# Refining a minibinder against Gp10

The binder covered a surface of Gp10 formed by the amino terminus, the short helix after it, and neighbouring strands and loops. Nonpolar side chains and exposed backbone lay there among positively charged residues.

Target sequence: MSALVVRNAIGSVGAAKGYAGAAATGAKSPYYVVSRVSGARDMAIGGATGGKSGVYQIDAYASTYTDADALADRVIERAYAAEQFSVGGVNDLPDDYSSDSGDFRVSLEISVEF

Starting binder, 94 residues: SFNFSVSDLLDPEKFGDVIYRVIDAYENDGGFSSSMSKENARIIKRFLAKAAYDEAVYERVARFAAKKMGLAPDPNADAILGRANSALEDILDQ

Modelled complex:
Amino acid sequence: MSALVVRNAIGSVGAAKGYAGAAATGAKSPYYVVSRVSGARDMAIGGATGGKSGVYQIDAYASTYTDADALADRVIERAYAAEQFSVGGVNDLPDDYSSDSGDFRVSLEISVEF
Amino acid sequence: SFNFSVSDLLDPEKFGDVIYRVIDAYENDGGFSSSMSKENARIIKRFLAKAAYDEAVYERVARFAAKKMGLAPDPNADAILGRANSALEDILDQ
Repeated sequence: MSALVVRNAIGSVGAAKGYAGAAATGAKSPYYVVSRVSGARDMAIGGATGGKSGVYQIDAYASTYTDADALADRVIERAYAAEQFSVGGVNDLPDDYSSDSGDFRVSLEISVEF
Repeated sequence: SFNFSVSDLLDPEKFGDVIYRVIDAYENDGGFSSSMSKENARIIKRFLAKAAYDEAVYERVARFAAKKMGLAPDPNADAILGRANSALEDILDQ
């Protein structure tokens, strides 16, 4: 399943727009990005179903760490509430800060089944 | 004006051309598209959301759009089609 399916199920979180694959040029925080992890795939052989599952990275950007962390939490809450898929798990990934943009990034990895 | 038929959106090559034209109009028209109505934006967005559930269709649409844009032949489909989705949403929010 594409990252756009996951992004569309979550939608905008307050003022924070969601993007699939990459943020728009000039995107201003707060925003989040949903990317498909390149190692994830559905296989019909060896236990993976002909159904659909995937692993996605969510990157939440904001001008403070607290706001980026809160955005990440709200994005995950919406993912859990989505009707289009079931969240199987959430893992923290390393966070970051960019002096160029002044933005903090809080990153999570989610597994979903459609 | 921005012209397409709904049947064009069922053909991945023609849909890819529509996607390219969405991105081109939005980015070259300063975030405004005088050639695209909100109704047309809603139709394209609906078909894009449906295509996002079918990875084979989604990837084919993205490859055709990338070809029109002069990009590498193996594009990140989410980067291109997400870019088009964002453009359509901005048009709808105006």

At the start, binder residues Leu48, Ala52, Tyr58 and Asn85 surrounded target Leu4, while binder Asp78 hydrogen-bonded to the backbone of target Ala3 and Leu4. Binder Glu55, Glu89 and Asp90 formed salt bridges with target Arg36, Arg7 and Lys17, respectively.

Every structure and outcome here reflects a computed prediction of the interface rather than a laboratory measurement. All substitutions were in the binder, and each step was built on and compared with the running best.

## Step 1: Positions 58, 78 and 90

Serine in place of Tyr58, histidine in place of Asp78 and tyrosine in place of Asp90 were predicted to impair binding severely. The original residues had supplied packing on target Ser2 and Leu4, hydrogen bonds to the target backbone and the bridge to Lys17. The variant could not be placed reliably, leaving its contacts unknown.

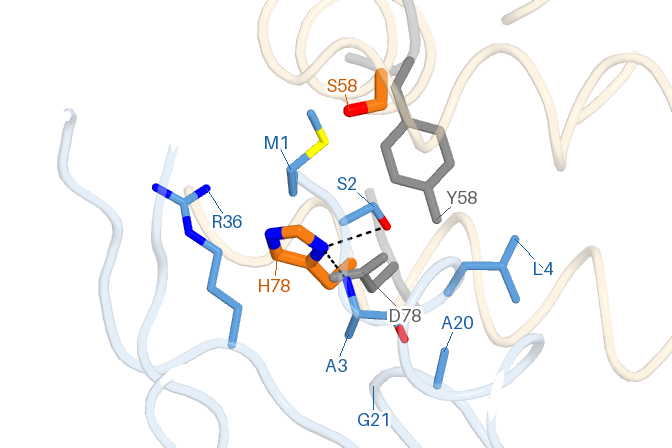
Histidine in place of Asp78 and serine in place of Tyr58, with old side chains gray, new ones orange and target residues, including Ser2 and Leu4, blue. Each close-up shows one of several predicted models, with close polar atoms joined by dashes; only those that persist from model to model count as bonds in the text.

## Step 2: Positions 48, 52 and 79

A large predicted loss followed from valine in place of Leu48, asparagine in place of Ala52 and glutamate in place of Ala79. Leu48 and Ala52 had rested against target Leu4. Shortening one and making the other polar may have spoiled that nonpolar seat, but no dependable complex emerged to show it.

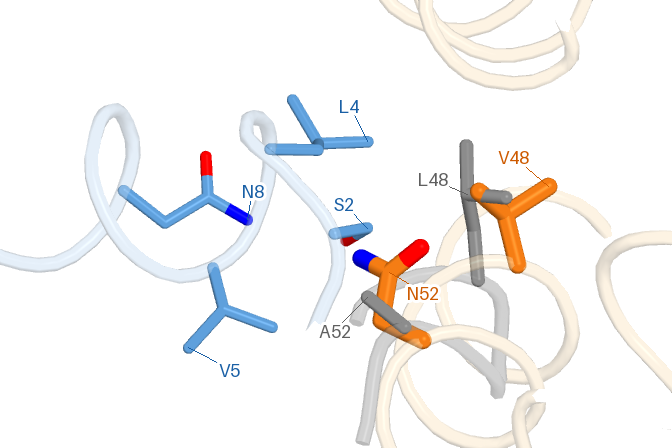
Asparagine in place of Ala52 and valine in place of Leu48, with target Ser2, Leu4 and Val5.

## Step 3: Positions 18 and 85

Leucine in place of Val18 and glutamine in place of Asn85 were predicted to be harmless, with binding about unchanged. Position 18 had no lasting target contact in either form. The longer Gln85 stayed against target Leu4 and hydrogen-bonded to Asn8. Elsewhere, binder Glu55 gained a bridge to target Arg41, while binder Leu48 left Leu4. The starting design remained the running best.

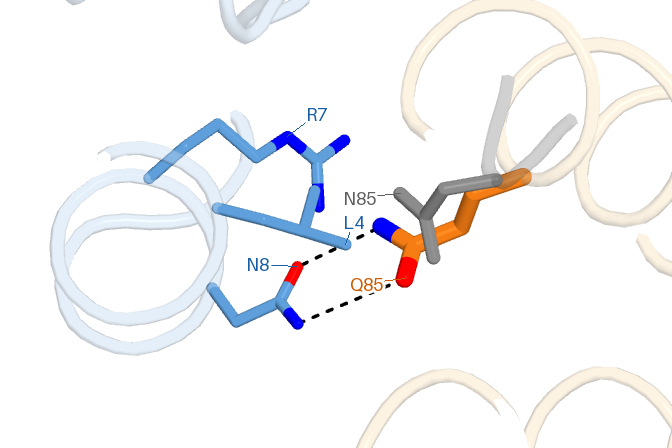
Glutamine in place of Asn85, with target Leu4, Arg7 and Asn8.

## Step 4: Positions 85 and 93

Glycine in place of Asn85 and histidine in place of Asp93 were expected to hurt greatly. Asp93 had only grazed target Lys17, whereas Asn85 had leaned on Leu4. Glycine offers no side chain for packing and tends to destabilize helices, a plausible cause, although the variant's placement was uncertain.

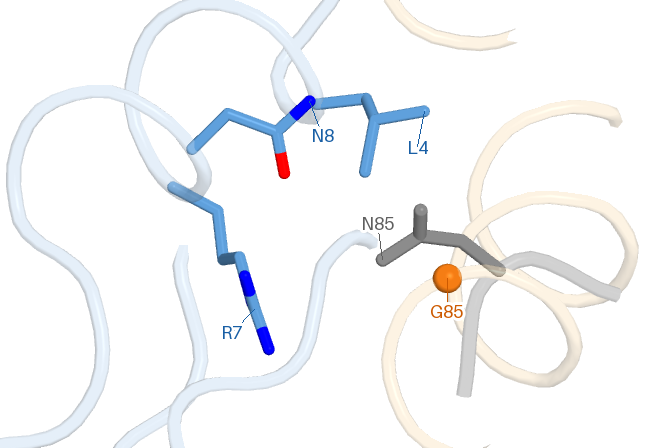
Glycine in place of Asn85, with target Leu4, Arg7 and Asn8.

## Step 5: Positions 55, 58 and 82

With tyrosine in place of Glu55, serine in place of Tyr58 and phenylalanine in place of Gly82, the design was expected to be a much weaker binder. It lacked the charge that had paired with target Arg36 and the ring that had covered Leu4, and it added bulk near target Ala20. No trustworthy arrangement was found.

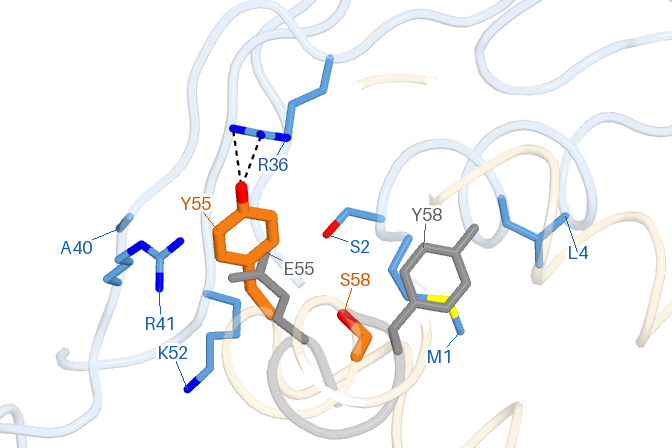
Tyrosine in place of Glu55 and serine in place of Tyr58, with target Ser2, Leu4 and Arg36.

## Step 6: Positions 79 and 89

Glutamine in place of Ala79 and tyrosine in place of Glu89 were predicted to be very harmful. Tyrosine could not preserve the salt bridge to target Arg7, and glutamine may have crowded target Ala20 and Gly21, which alanine had just brushed. The new contacts could not be established.

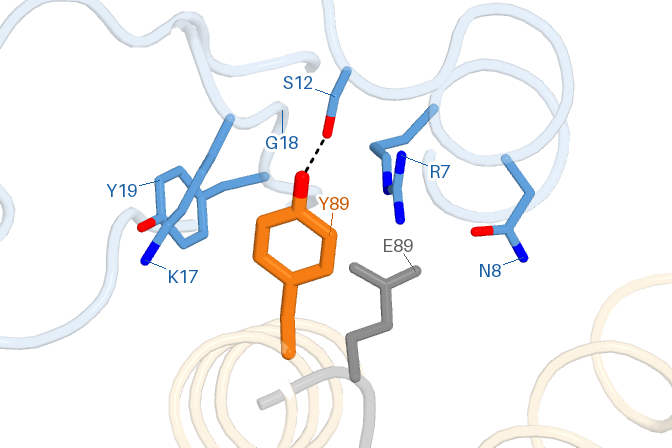
Tyrosine in place of Glu89, with target Arg7, Asn8 and Lys17.

## Step 7: Positions 55, 81 and 85

Tryptophan in place of Glu55, phenylalanine in place of Leu81 and arginine in place of Asn85 gave a large predicted loss. The binder's position was unresolved, but charge offered one possible reason: target Arg36 lost an acidic partner, and a positive side chain arrived near target Arg7.

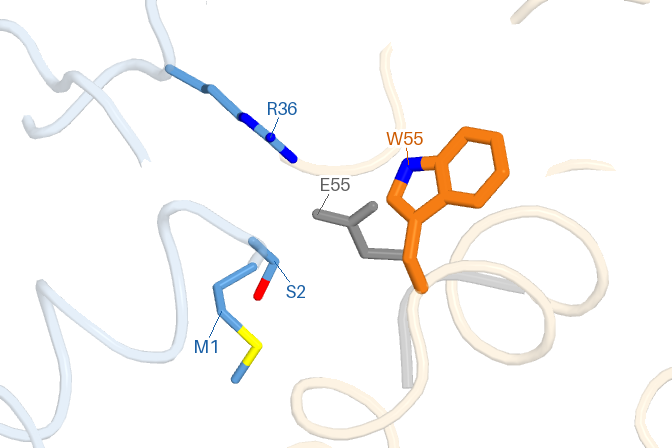
Tryptophan in place of Glu55, overlaid on the earlier design's pose, with target Met1, Ser2 and Arg36.

## Step 8: Positions 52, 55 and 78

Threonine in place of Ala52, histidine in place of Glu55 and glutamate in place of Asp78 were predicted to impair binding sharply. Glutamate kept the charge, but its extra length may have suited the backbone of target Ala3 and Leu4 poorly. With no reliable complex, crowding at position 52 or loss of the bridge to target Arg36 remained just as plausible.

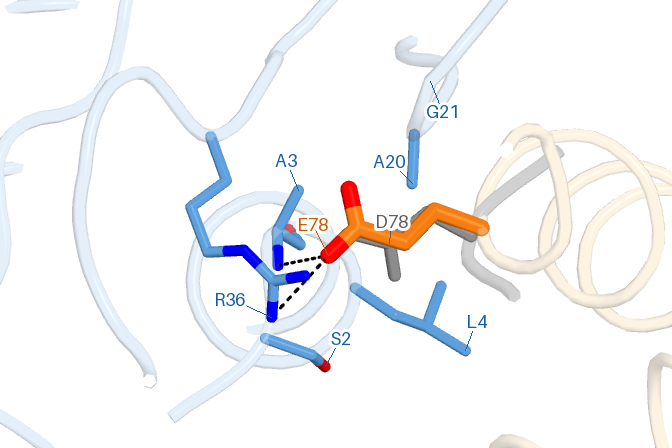
Glutamate in place of Asp78, with target Ser2, Ala3 and Leu4.

## Step 9: Positions 52, 55 and 78

Isoleucine in place of Ala52, tyrosine in place of Glu55 and leucine in place of Asp78 were expected to hurt badly. A leucine side chain cannot accept hydrogen bonds from the target backbone as aspartate had, and added nonpolar bulk apparently did not compensate. The variant had no well-defined placement, and the starting design was retained.

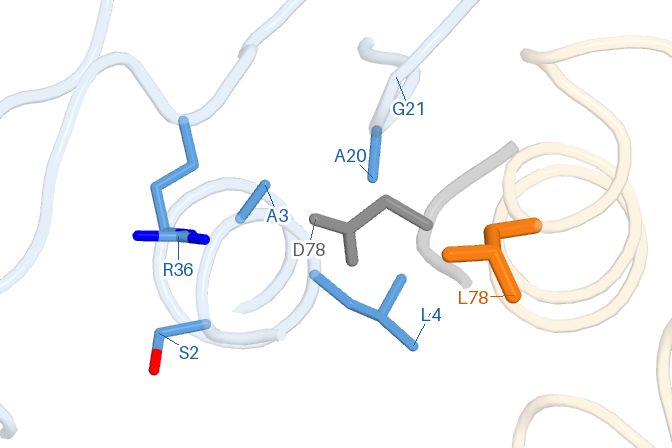
Leucine in place of Asp78, with target Ser2, Ala3 and Leu4.

## Step 10: Positions 58 and 86

Phenylalanine in place of Tyr58 and asparagine in place of Ser86 were predicted to improve binding. Tyrosine had lain against target Ser2 and Leu4, whereas phenylalanine met Met1, Ser2 and Arg36. Asn86, like serine, touched target Tyr19. Binder Glu59 gained a bridge to target Arg36, and binder Asp78 a hydrogen bond to target Ser2.

Removing the hydroxyl may have let the ring settle better by the target's amino terminus, though neither substitution was tested alone. Both entered the running best.

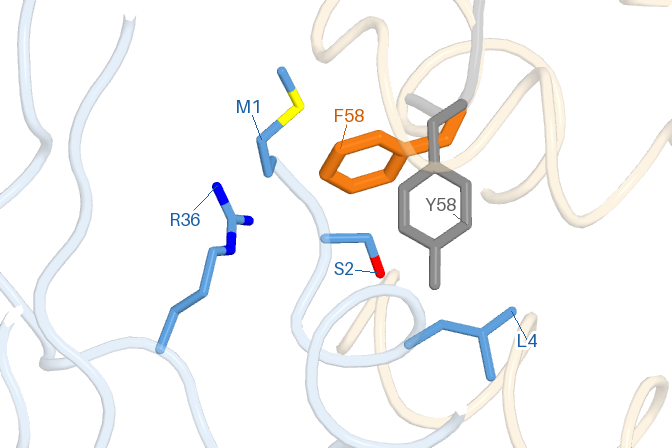
Phenylalanine in place of Tyr58, with target Met1, Ser2, Leu4 and Arg36.

## Step 11: Positions 55 and 89

Aspartate in place of Glu55 and serine in place of Glu89 brought a large predicted loss. Asp55 still paired with target Arg36, but the short, neutral Ser89 gave up the bridge to target Arg7. Binder Phe58 also lost target Met1 and Arg36, and binder Glu59 lost its bridge, so the cost may have arisen at both sites.

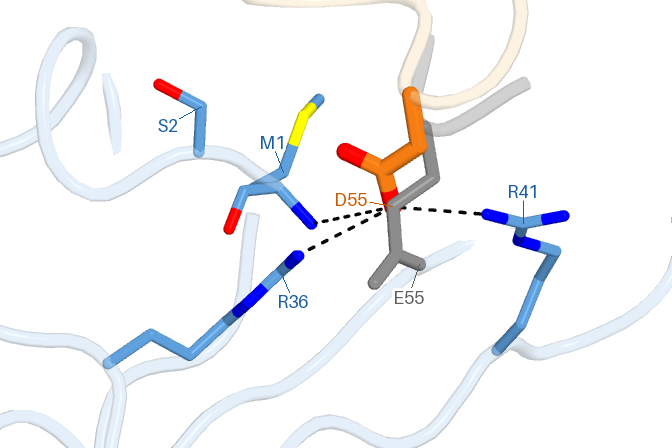
Aspartate in place of Glu55, with target Met1 and Arg36.

## Step 12: Positions 29, 78 and 89

Asparagine in place of Asp29, glutamate in place of Asp78 and serine in place of Glu89 were predicted to be harmful. Position 29 made no persistent target contact. Glu78 kept hydrogen bonds to target Ser2 and Ala3 but lacked the bridge to Arg36 that Asp78 made in the running best. Target Arg7 lost its acidic partner and lay near binder Lys45, probably a repulsive pairing. The contacts did not clearly explain why this loss was milder than in step 11.

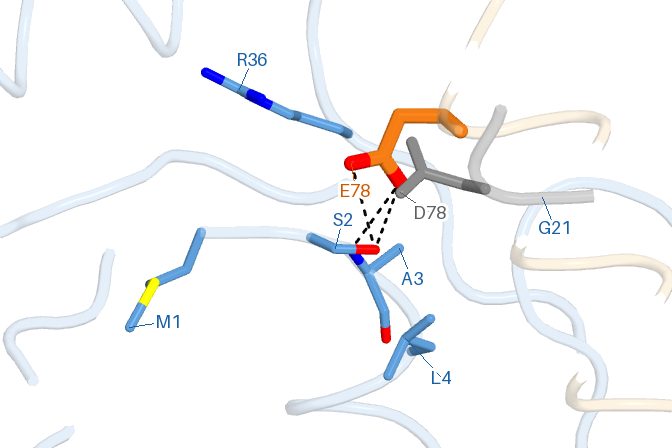
Glutamate in place of Asp78, with target Ser2, Ala3 and Arg36.

## Step 13: Positions 76 and 79

The variant with leucine in place of Asn76 and phenylalanine in place of Ala79 was expected to be a far weaker binder. Leu76 lost a glancing contact with target Gly21, while Phe79 extended alanine's packing on Gly21 to Ala22. Binder Asp78, however, lost its bridge to target Arg36. The bulky ring may have gained surface at its neighbour's expense.

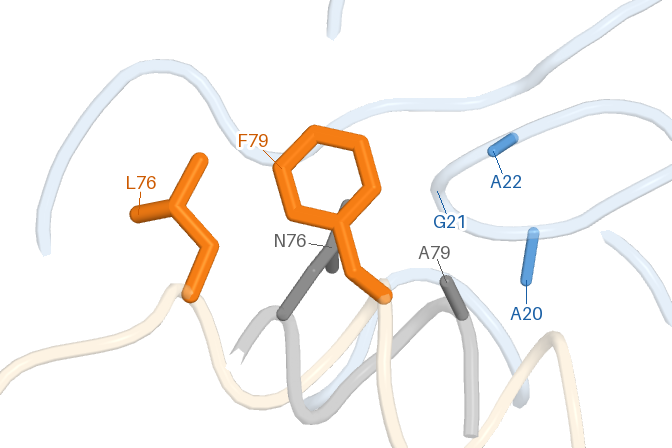
Phenylalanine in place of Ala79 and leucine in place of Asn76, with target Ala20, Gly21 and Ala22.

## Step 14: Positions 78 and 90

Leucine in place of Asp78 and asparagine in place of Asp90 were predicted to impair binding greatly. They removed the charges paired with target Arg36 and Lys17, along with the group that had hydrogen-bonded to target Ser2 and Ala3. No credible complex was obtained, and the step 10 design stayed the running best.

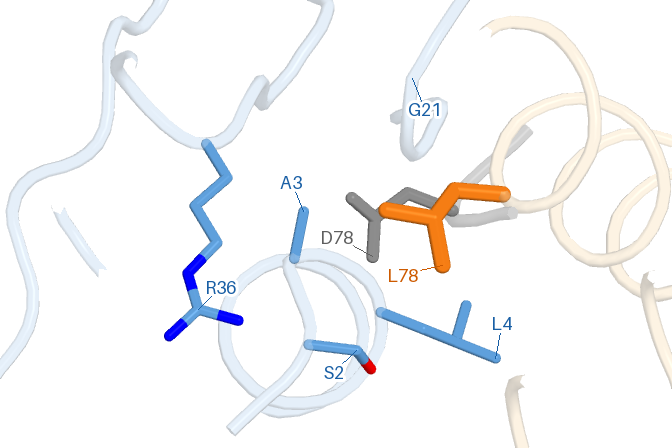
Leucine in place of Asp78, with target Ser2, Ala3 and Arg36.

## Step 15: Positions 46, 85 and 86

Aspartate in place of Arg46, valine in place of Asn85 and valine in place of Asn86 produced a predicted gain. Val85 stayed against target Leu4 without asparagine's hydrogen bond to Asn8, and Val86 touched target Lys17 as well as Tyr19. Binder Phe58 exchanged target Met1 for Leu4. A hydrogen bond between backbones formed from binder Ala79 to target Ala20, while that from binder Ala52 to target Ser2 was lost.

The valines may have suited these largely nonpolar surfaces. Asp46, though without steady contact, made the binder more negative opposite a positive site and could also have contributed. All three were carried forward.

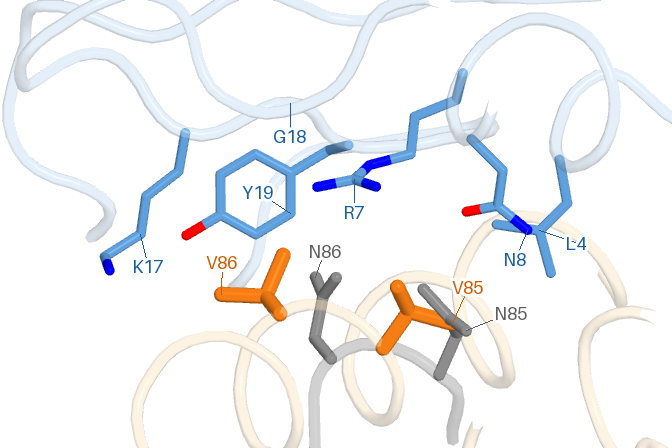
Valine in place of both Asn85 and Asn86, with target Leu4, Lys17 and Tyr19.

## Step 16: Positions 58 and 86

Arginine in place of Phe58 and glutamate in place of Val86 were expected to hurt binding. Glu86 kept valine's packing and added a bridge to target Arg7 and hydrogen bonds to target Ser12 and Gly18. Arg58, however, only skimmed target Ser2 and Leu4, binder Val85 left Leu4, and binder Asp90 lost target Lys17. The new polar contacts apparently did not repay these losses.

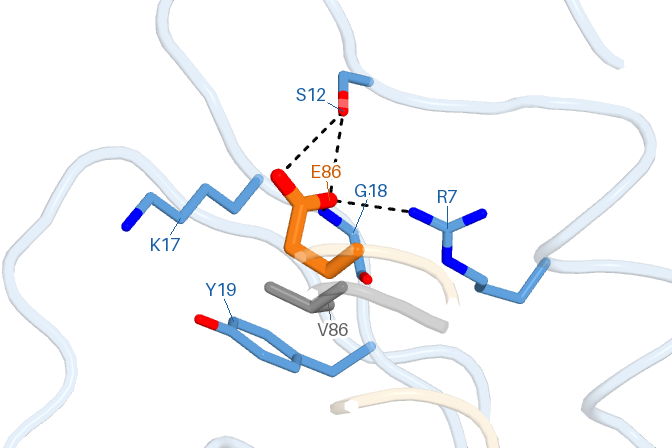
Glutamate in place of Val86, with target Arg7, Ser12, Lys17, Gly18 and Tyr19.

## The final design

The best design overall came from step 15 and was expected to be a much stronger binder than the start. It carried aspartate in place of Arg46, phenylalanine in place of Tyr58, and valine in place of both Asn85 and Ser86. Its interface was modelled with confidence.

Final sequence: SFNFSVSDLLDPEKFGDVIYRVIDAYENDGGFSSSMSKENARIIKDFLAKAAYDEAVFERVARFAAKKMGLAPDPNADAILGRAVVALEDILDQ

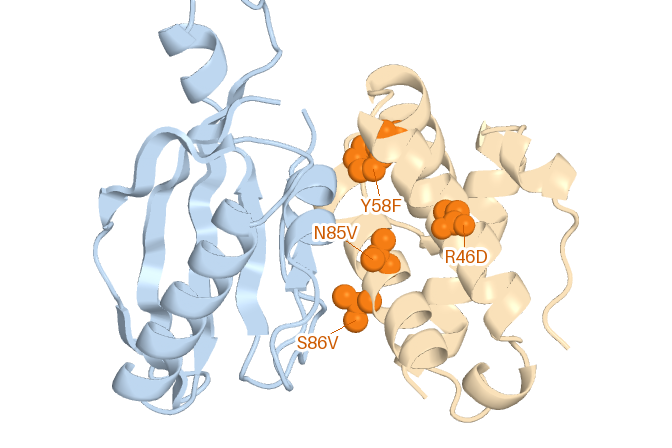
The final complex, with the target pale blue, the binder pale orange and side chains that differ from the start as orange spheres.

## What Gp10 wants from a binder

The predictions favored a nonpolar seat for target Leu4, built from a small residue at binder position 52, an aromatic ring at 58 and valine at 85, where glutamine was also tolerated. Binder Val86 covered target Lys17 and Tyr19, and binder Tyr53, never varied, covered target Met1 and Val5.

They also favored aspartate at binder position 78, hydrogen-bonded to the backbone at the start of the target helix, and acids at 55, 89 and 90, facing target Arg36, Arg7 and Lys17.

Designs fared worse when they replaced those acids, enlarged binder Ala52 or Ala79, removed the ring at 58, or put glycine or arginine at 85. Because substitutions always came in groups, each of these preferences remains an inference.